Client: Here are the two sequences.

Target, a bacterial cupin domain protein: MNIFRLQQLTAEQAAGGRRYLEFLRASSLSAGLYVLPVSAIDTQQPHTEDEVYYVVQGRGMVQVASENRAIEPGTTIFVPARVAHRFHTITEELVLLVFFAPAEGSRAAS

Starting antibody Fv: VH: QVQLVQSGAEVKKPGSSVKVSCKASGYTFTKYYINWVRQAPGQGLEWMGRVYPYYGNTDYAEKFKKRVTITADKSTSTAYMELSSLRSEDTAVYYCARAELKAYYFEYWGQGTLVTVSS VL: EIVLTQSPDFQSVTPKEKVTITCSANSAVFGVYWYQQKPDQSPKLWVHGGEPVLSGVPSRFSGSGSGTDFTLTINSLEAEDAATYYCHHHYGGIATFGGGTKVEIK

The predicted pose of the binder on its target:
């Protein structure tokens, strides 16, 4: 049984000093916690897998390709494989769950 | 304490092959891409390719695609870069680097391996 | 394929003066990463997202830009900043580096 609690993940992410903490890896998906402070510049690069974000907390904007949208807690965002995207104009620290399908880095195996 | 420790310097003849190792420690080896980057004397950084150790899948720069093979051995937490049909212009320092998840910048680098190709 | 072109190739700069290094992409990208390399050393991740990321990177370094044009700025050059700087981008499993900019003290 793999149970992950947000408070524990947030503490581990902060202690590790990285914006992104992967906490789950299976053959068909991987998951992580992505935390972006207020006014942070999101430097992520396009991924080779499909990606879903869920906004746990915070406020800002997301750009996916040429589209921009405001985001708030409860927002779900689908980003297709290889599509450039970034979070920006972050006015409250973003805490995001991130799911890759298939697992991040696995594309060539399938 | 993430570390990437590379094999020692090598002197090779034209037409031969070289295989450089990169031993990883201090993290879960299978979670992160290992990239290979070379630098000829007085020249810039040149990305060669990468491997994802969990699946063994690779991506190669077009320039090297026909001559480079990048592999990973999960049991020893070691990545390898093999370059064949060596020429004098392949004289360079060869680096391994770990790409971070999500953002893919190279925070951790090996110390570099000098490969000298001379007759 | 993304191609990164750095300018200038070389700068000789008086201490305390501002240094500007440019990185131009052949297609629009959201950002680049910057690395510092000193002679006989491995490159070090130096700037991403417009700010120094790691402990030990001085606040005099900053990155900026969008679309195709990105800059690394050293707003008051110190002797220890003499190095070669590279920009880097990753797209679709392929990484690219700019050609590098060597910064020396005049």
């Amino acid at each position: 049984m793999n149970i992950f609690r947000l408070q524990q993940l947030t503490a581990e992410q902060a202690a590790g000093g990285r914006r992104y903490l992967e906490f789950l890896r299976a053959s068909s998906l991987s998951a992580g916690l992505y935390v972006l402070p207020v006014s942070a510049i999101d430097t992520q690069q396009p991924h080779t897998e499909d990606e879903v974000y869920y906004v746990v907390q915070g406020r800002g904007m997301v750009q996916v390709a040429s589209e921009n949208r405001a985001i708030e807690p409860g927002t779900t965002i689908f980003v297709p494989a290889r599509v450039a995207h970034r979070f920006h104009t972050i006015t409250e620290e973003l805490v995001l769950l991130v799911f890759f399908a298939p697992a991040e880095g696995s594309r060539a195996a399938s | 304490q993430v570390q990437l420790v590379q094999s020692g310097a090598e002197v090779k003849k034209p037409g031969s092959s070289v295989k450089v190792s990169c031993k990883a420690s201090g993290y879960t080896f299978t979670k992160y891409y290992i990239n290979w980057v070379r630098q000829a004397p007085g020249q810039g950084l040149e990305w060669m390719g990468r491997v994802y150790p969990y699946y063994g899948n690779t991506d190669y720069a077009e320039k090297f695609k026909k001559r480079v093979t990048i592999t990973a051995d999960k049991s020893t937490s070691t990545a390898y870069m093999e370059l064949s049909s060596l020429r004098s212009e392949d004289t360079a320092v060869y680096y391994c680097a770990r790409a971070e998840l999500k953002a893919y910048y190279f925070e951790y680098w090996g110390q570099g391996t000098l490969v000298t190709v001379s007759s | 394929e993304i191609v990164l072109t750095q300018s200038p190739d070389f700068q000789s700069v008086t201490p305390k003066e501002k240094v500007t290094i440019t990185c131009s992409a052949n297609s629009a990208v959201f950002g680049v990463y910057w690395y510092q390399q000193k002679p006989d050393q491995s490159p070090k991740l130096w700037v991403h997202g417009g700010e120094p990321v790691l402990s030990g990177v001085p606040s005099r370094f900053s990155g900026s830009g969008s679309g195709t044009d990105f800059t690394l700025t050293i707003n008051s050059l110190e002797a220890e900043d003499a190095a070669t700087y590279y920009c880097h981008h990753h797209y679709g499993g392929i990484a690219t580096f700019g050609g590098g900019t060597k910064v020396e003290i005049k």

Where is the site?

Consultant: It spans target strands bearing Tyr20, Arg25, Tyr34 and Glu51, and loops around Arg18, Gln45 and Glu104. Structures and outcomes here are all predictions, with nothing measured. HC and LC mark the antibody's heavy and light chains, each numbered sequentially. Each trial is compared with the baseline, the best design so far.

Client: What does HC Tyr108Glu do?

Consultant: It is predicted to be tolerated, without displacing the baseline. This CDR-H3 position gives up its hydrogen bond to target Arg18, which therefore seems dispensable.

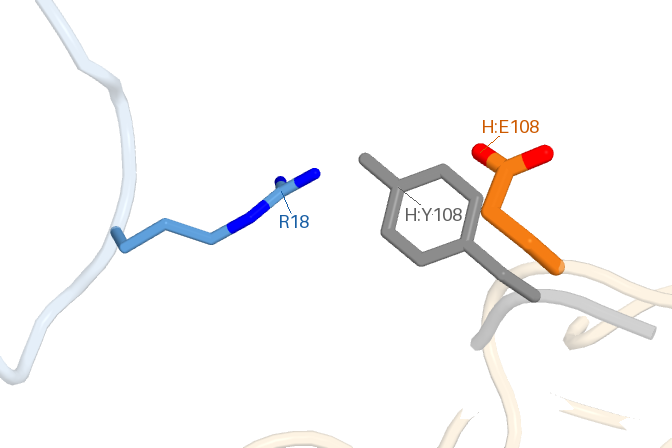
HC Tyr108Glu near target Arg18, with the old side chain gray, the new one orange and the target blue. Here and below, any dashes link polar atoms that lie close in one sampled model; the discussion ignores those that don't recur across predictions.

Client: And HC Tyr104Asp?

Consultant: That ranks worse. The CDR-H3 tyrosine packs against and hydrogen-bonds to target His47 and Glu104. Aspartate loses those contacts and probably repels the glutamate.

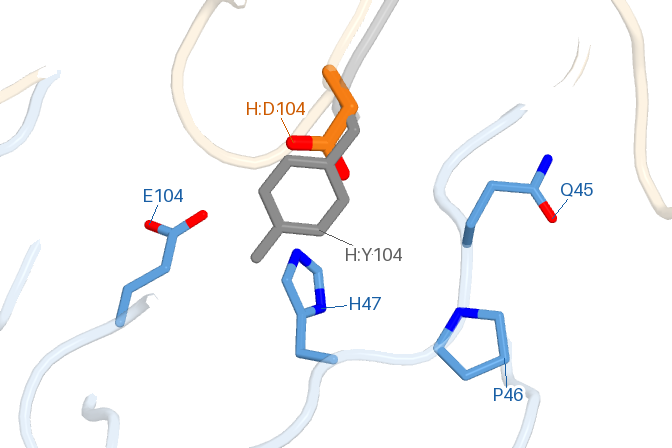
HC Tyr104Asp with target His47 and Glu104.

Client: What about LC Phe30Tyr/Gly31Arg?

Consultant: The pair ranks far worse. In the baseline's CDR-L1, Phe30 lies against target Gln63, Ala84, His85 and Arg86, while Gly31 grazes target Gln45. The variant has no reliable placement, so contacts cannot say which change is responsible.

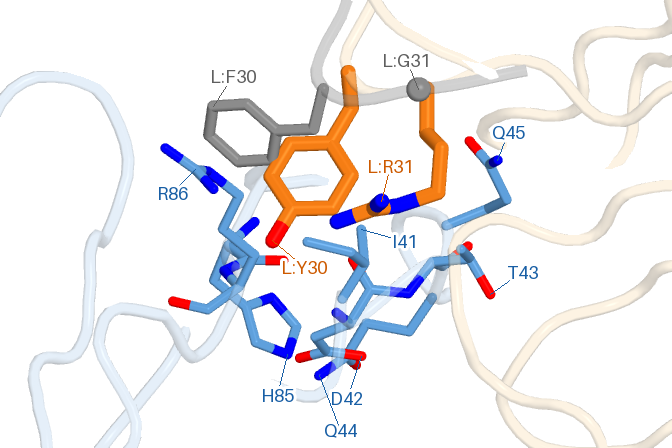
LC Phe30Tyr/Gly31Arg laid onto the earlier pose, near target Gln45, His85 and Arg86.

Client: How does HC Tyr55Asp/Tyr105Phe fare?

Consultant: It outperforms in silico and becomes the baseline. In CDR-H2, Asp55 trades packing on target Ser106 for a salt bridge with target Arg25. In CDR-H3, Phe105 only brushes target Thr43, where tyrosine had no stable contact. Charge pairing is a plausible cause, though neither change is isolated.

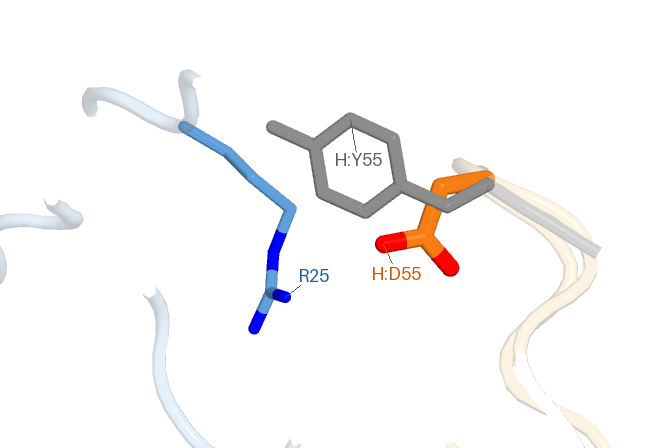
HC Tyr55Asp beside target Arg25, with the old binder laid onto the new pose.

Client: And LC Gly31Tyr?

Consultant: It is expected to help, and is kept. Where glycine offered almost nothing, tyrosine packs against target Ile41, Asp42, Thr43 and Arg86, hydrogen-bonding to Arg86 and, through its backbone, to target Gln45. The ring apparently fills unused space.

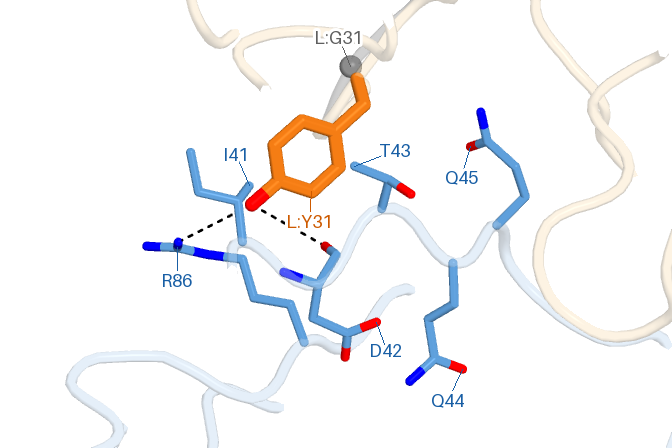
LC Gly31Tyr among target Ile41, Asp42, Thr43 and Arg86.

Client: What of HC Ala103Leu/Glu107Asp?

Consultant: This ranks better, so both CDR-H3 changes carry forward. Alanine hardly reaches the target, whereas leucine packs on target Arg19, Tyr34 and Gln44. Position 107 has no stable contact before or after, so added hydrophobic packing is the likelier, though unproven, explanation.

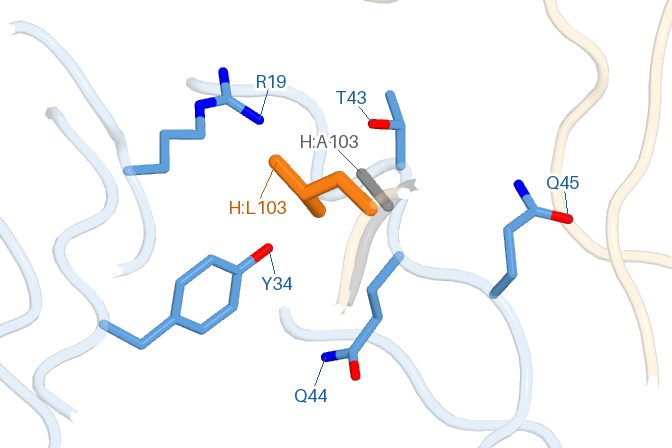
HC Ala103Leu with target Arg19, Tyr34 and Gln44.

Client: LC Phe30Thr?

Consultant: It ranks about level, and the baseline stays. Threonine abandons the ring's patch around target His85 but packs on and hydrogen-bonds to target Gln45, which may compensate.

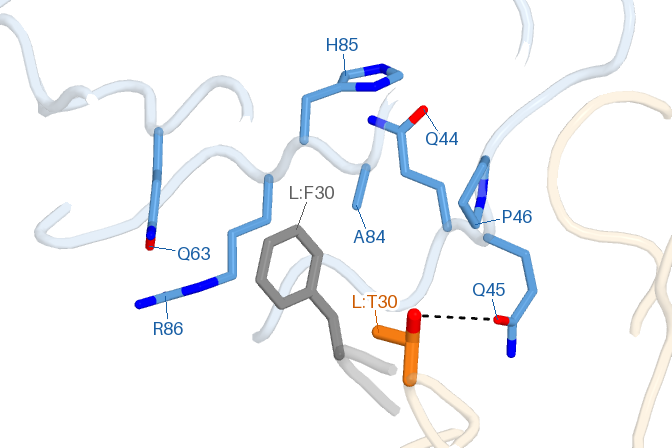
LC Phe30Thr with target Gln45, His85 and Arg86.

Client: What happens with HC Tyr52Leu plus LC Val29Leu/Ala95Pro?

Consultant: The trio is predicted to be advantageous and is adopted. In CDR-H2, Leu52 keeps the packing on target Arg25 but drops a hydrogen bond to target Glu22. The LC positions, in CDR-L1 and CDR-L3, make no lasting contact either way. HC Tyr33 gains contacts with target Glu104, and HC Arg50 bonds to the target Gly105 backbone, so the benefit may be indirect.

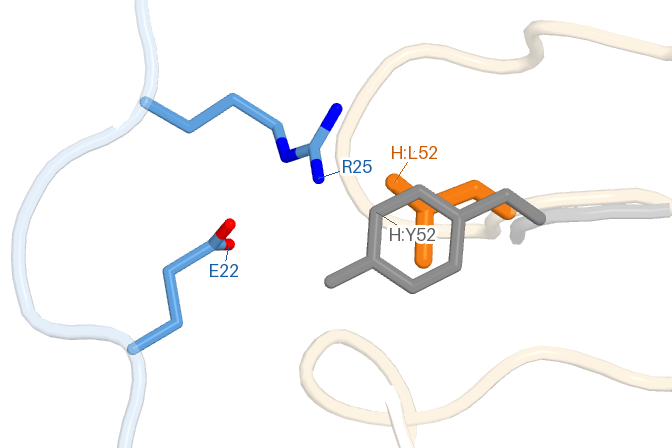
HC Tyr52Leu with target Glu22 and Arg25.

Client: And HC Tyr33Phe?

Consultant: Expect a weaker binder. The CDR-H1 tyrosine packs on target Glu104 and hydrogen-bonds to its side chain and backbone. Phenylalanine keeps none of this, suggesting that the hydroxyl holds the ring in place.

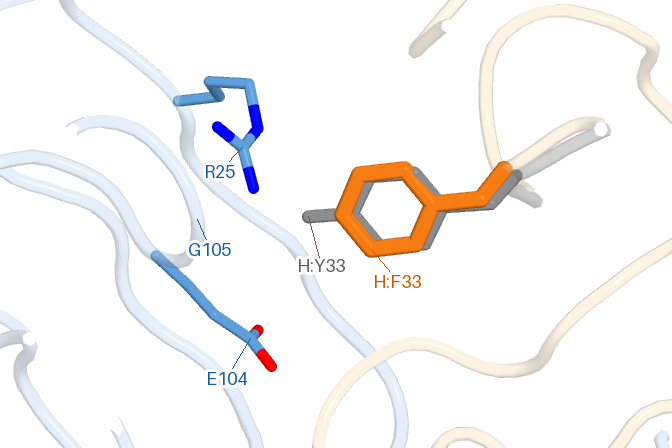
HC Tyr33Phe near target Glu104 and Gly105.

Client: How about LC Val32Ile/Gly50Ile?

Consultant: It underperforms in silico. Neither isoleucine, in CDR-L1 or CDR-L2, engages the target, and Gly50 only skimmed target Arg19. Salt bridges from HC Lys31 to target Glu12 and HC Glu100 to target Arg18 disappear, perhaps because the added bulk shifts the loops.

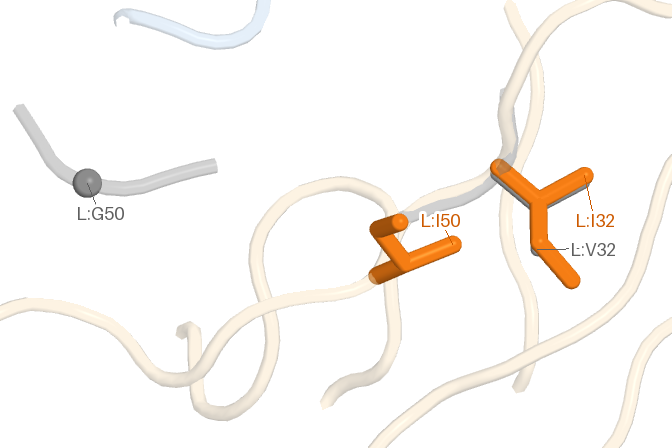
LC Val32Ile/Gly50Ile, with the old binder laid onto the new pose and no target residue close enough to draw.

Client: LC Tyr91Asp?

Consultant: No real difference is predicted, so the baseline holds. The CDR-L3 ring rests on target Pro46 and Arg82, while aspartate merely grazes Pro46. That packing seems to contribute little.

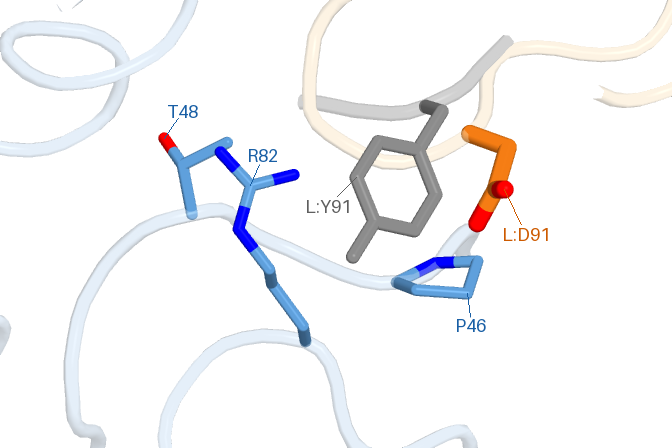
LC Tyr91Asp with target Pro46 and Arg82.

Client: What about HC Leu103Gly with LC Gly92Leu?

Consultant: Together they are predicted to be very damaging. HC Gly103 forfeits the packing on target Tyr34 and Gln44. In CDR-L3, Leu92 packs on target Pro46, Thr48 and Arg82 but loses glycine's backbone hydrogen bond with Pro46. Either loss could matter.

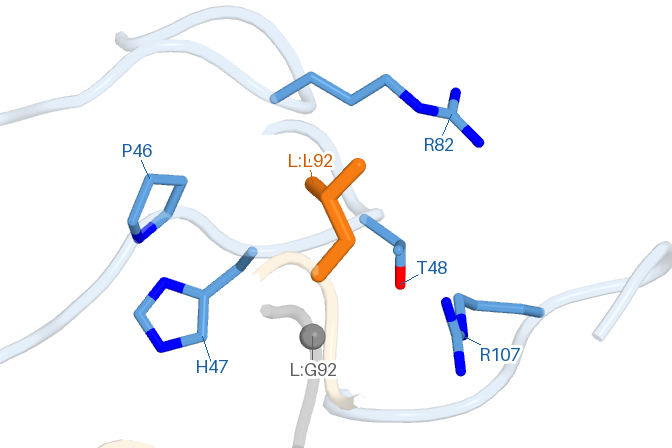
LC Gly92Leu with target Pro46, Thr48 and Arg82.

Client: And LC Leu54Phe/Tyr91Asn?

Consultant: The pair is predicted to be tolerated, but is not adopted. Position 54 in CDR-L2 only brushes target Arg18 with either residue. Asn91 loosens contact with target Pro46 and Arg82, again suggesting that the ring is optional.

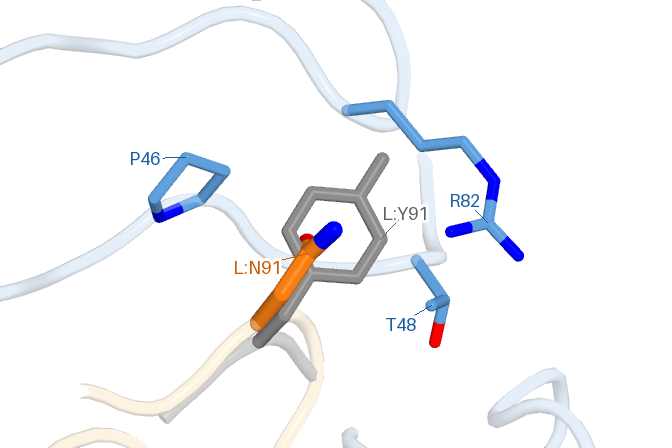
LC Tyr91Asn with target Pro46 and Arg82.

Client: What does HC Leu103Glu do?

Consultant: It is expected to hurt. Glutamate keeps packing on target Tyr34, loses target Gln44 and forms a salt bridge with target Arg19. Meanwhile LC Glu51 loses its own bridge to that arginine, so the new charge seems to compete with an existing partner.

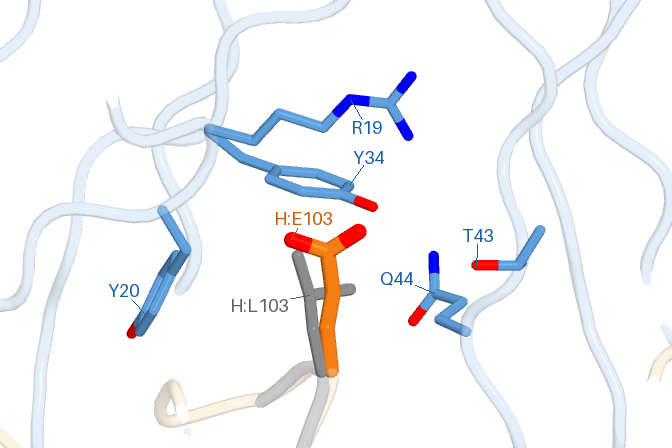
HC Leu103Glu with target Arg19, Tyr34 and Gln44.

Client: And HC Tyr54Phe/Lys102Arg?

Consultant: That ranks worse. Position 54 in CDR-H2 packs on target Arg25 either way. In CDR-H3, arginine retains lysine's salt bridge to target Glu51 and hydrogen bonds to target Gln44 and Tyr53, but loses target Tyr34 and His47. Its broader tip may fit this aromatic pocket less well, though the changes are not separated.

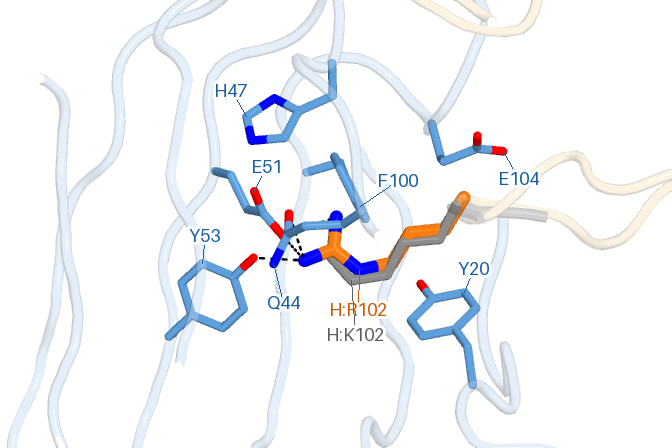
HC Lys102Arg among target Tyr20, His47, Glu51 and Tyr53.

Client: HC Phe105Leu?

Consultant: A weaker binder is expected. Phenylalanine scarcely reaches target Arg18 and leucine has no stable contact, so direct interactions explain little. LC contacts with target Ile41 and Arg19 are lost, hinting that the ring supports neighbouring loops.

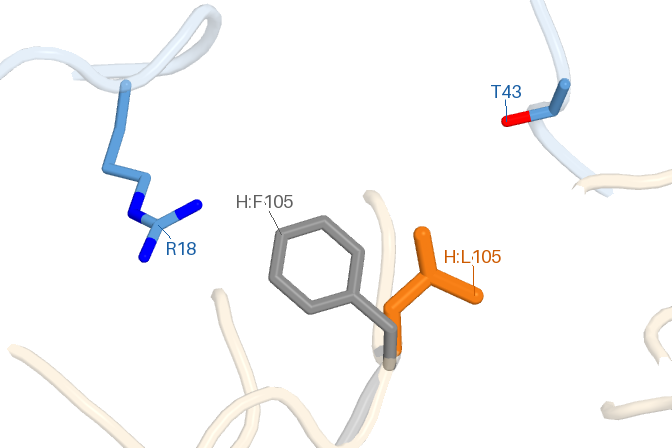
HC Phe105Leu near target Arg18 and Thr43.

Client: How does LC Glu51Tyr/Gly92Asp fare?

Consultant: It underperforms in silico. In CDR-L2, Tyr51 still packs on target Arg19 and gains a hydrogen bond to target Tyr34, but loses the salt bridge and the bond to Arg19's backbone. Asp92 swaps the backbone bond with target Pro46 for a salt bridge to target Arg82. The new contacts apparently fail to repay the old.

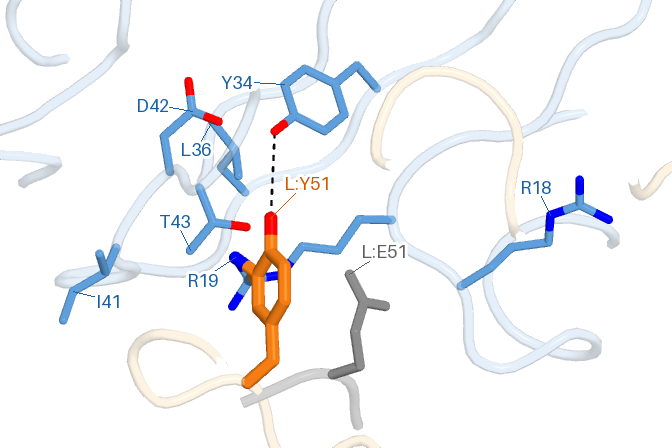
LC Glu51Tyr with target Arg19 and Tyr34.

Client: And HC Glu100Asn with LC Gly49Asp?

Consultant: The ranking is essentially unchanged, so the baseline stays. In CDR-H3, Asn100 replaces a salt bridge to target Arg18 with packing. In CDR-L2, Asp49 loses a backbone hydrogen bond to target Arg19 and just grazes target Ile41 and Thr43. Neither lost interaction looks essential.

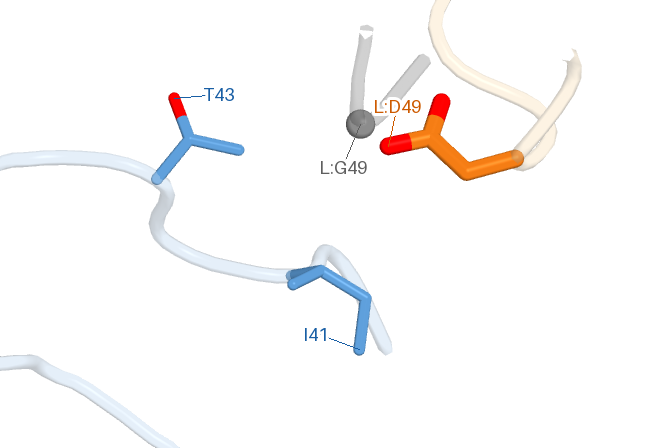
LC Gly49Asp near target Ile41 and Thr43, with the old binder laid onto the new pose.

Client: Which design is best overall?

Consultant: The one combining HC Tyr52Leu/Tyr55Asp/Ala103Leu/Tyr105Phe/Glu107Asp with LC Val29Leu/Gly31Tyr/Ala95Pro. It ranks far better than the start, with a confidently predicted interface. In this model HC Asp107 pairs with target Arg18, while the HC Asp55 bridge to target Arg25 is no longer evident.

Its sequence: VH: QVQLVQSGAEVKKPGSSVKVSCKASGYTFTKYYINWVRQAPGQGLEWMGRVLPYDGNTDYAEKFKKRVTITADKSTSTAYMELSSLRSEDTAVYYCARAELKLYFFDYWGQGTLVTVSS VL: EIVLTQSPDFQSVTPKEKVTITCSANSALFYVYWYQQKPDQSPKLWVHGGEPVLSGVPSRFSGSGSGTDFTLTINSLEAEDAATYYCHHHYGGIPTFGGGTKVEIK

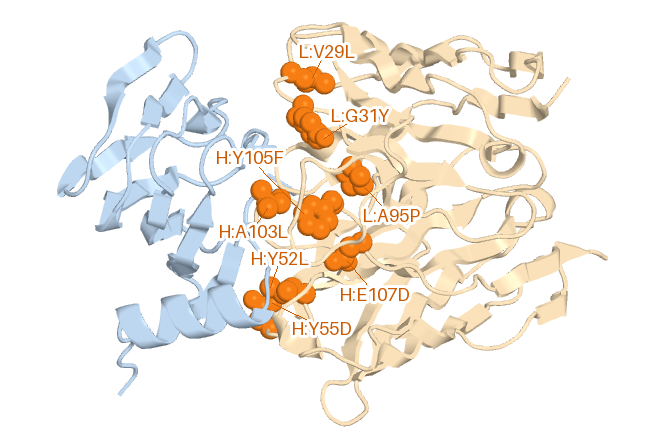
The final complex, with the target pale blue, the binder pale orange and side chains that differ from the start as orange spheres.

Client: So what does this target want from a binder?

Consultant: The predictions favor a CDR-H3 with HC Lys102 reaching target Glu51 among aromatic residues, and hydrophobic HC Leu103 against target Tyr34. They favor tyrosines at HC 33 and 104 hydrogen-bonding to target Glu104, tyrosine at LC 31 against target Ile41 and Thr43, and a supporting ring at HC 105. Acidic LC Glu51 appears to suit target Arg19, and glycine looks safest at LC 92, though both are varied only alongside other changes. LC 30, LC 91 and HC 108 accept some substitution. The predictions disfavor acids at HC 103 or 104, removing the hydroxyl at HC 33, and adding bulk at LC 32 and 50 together.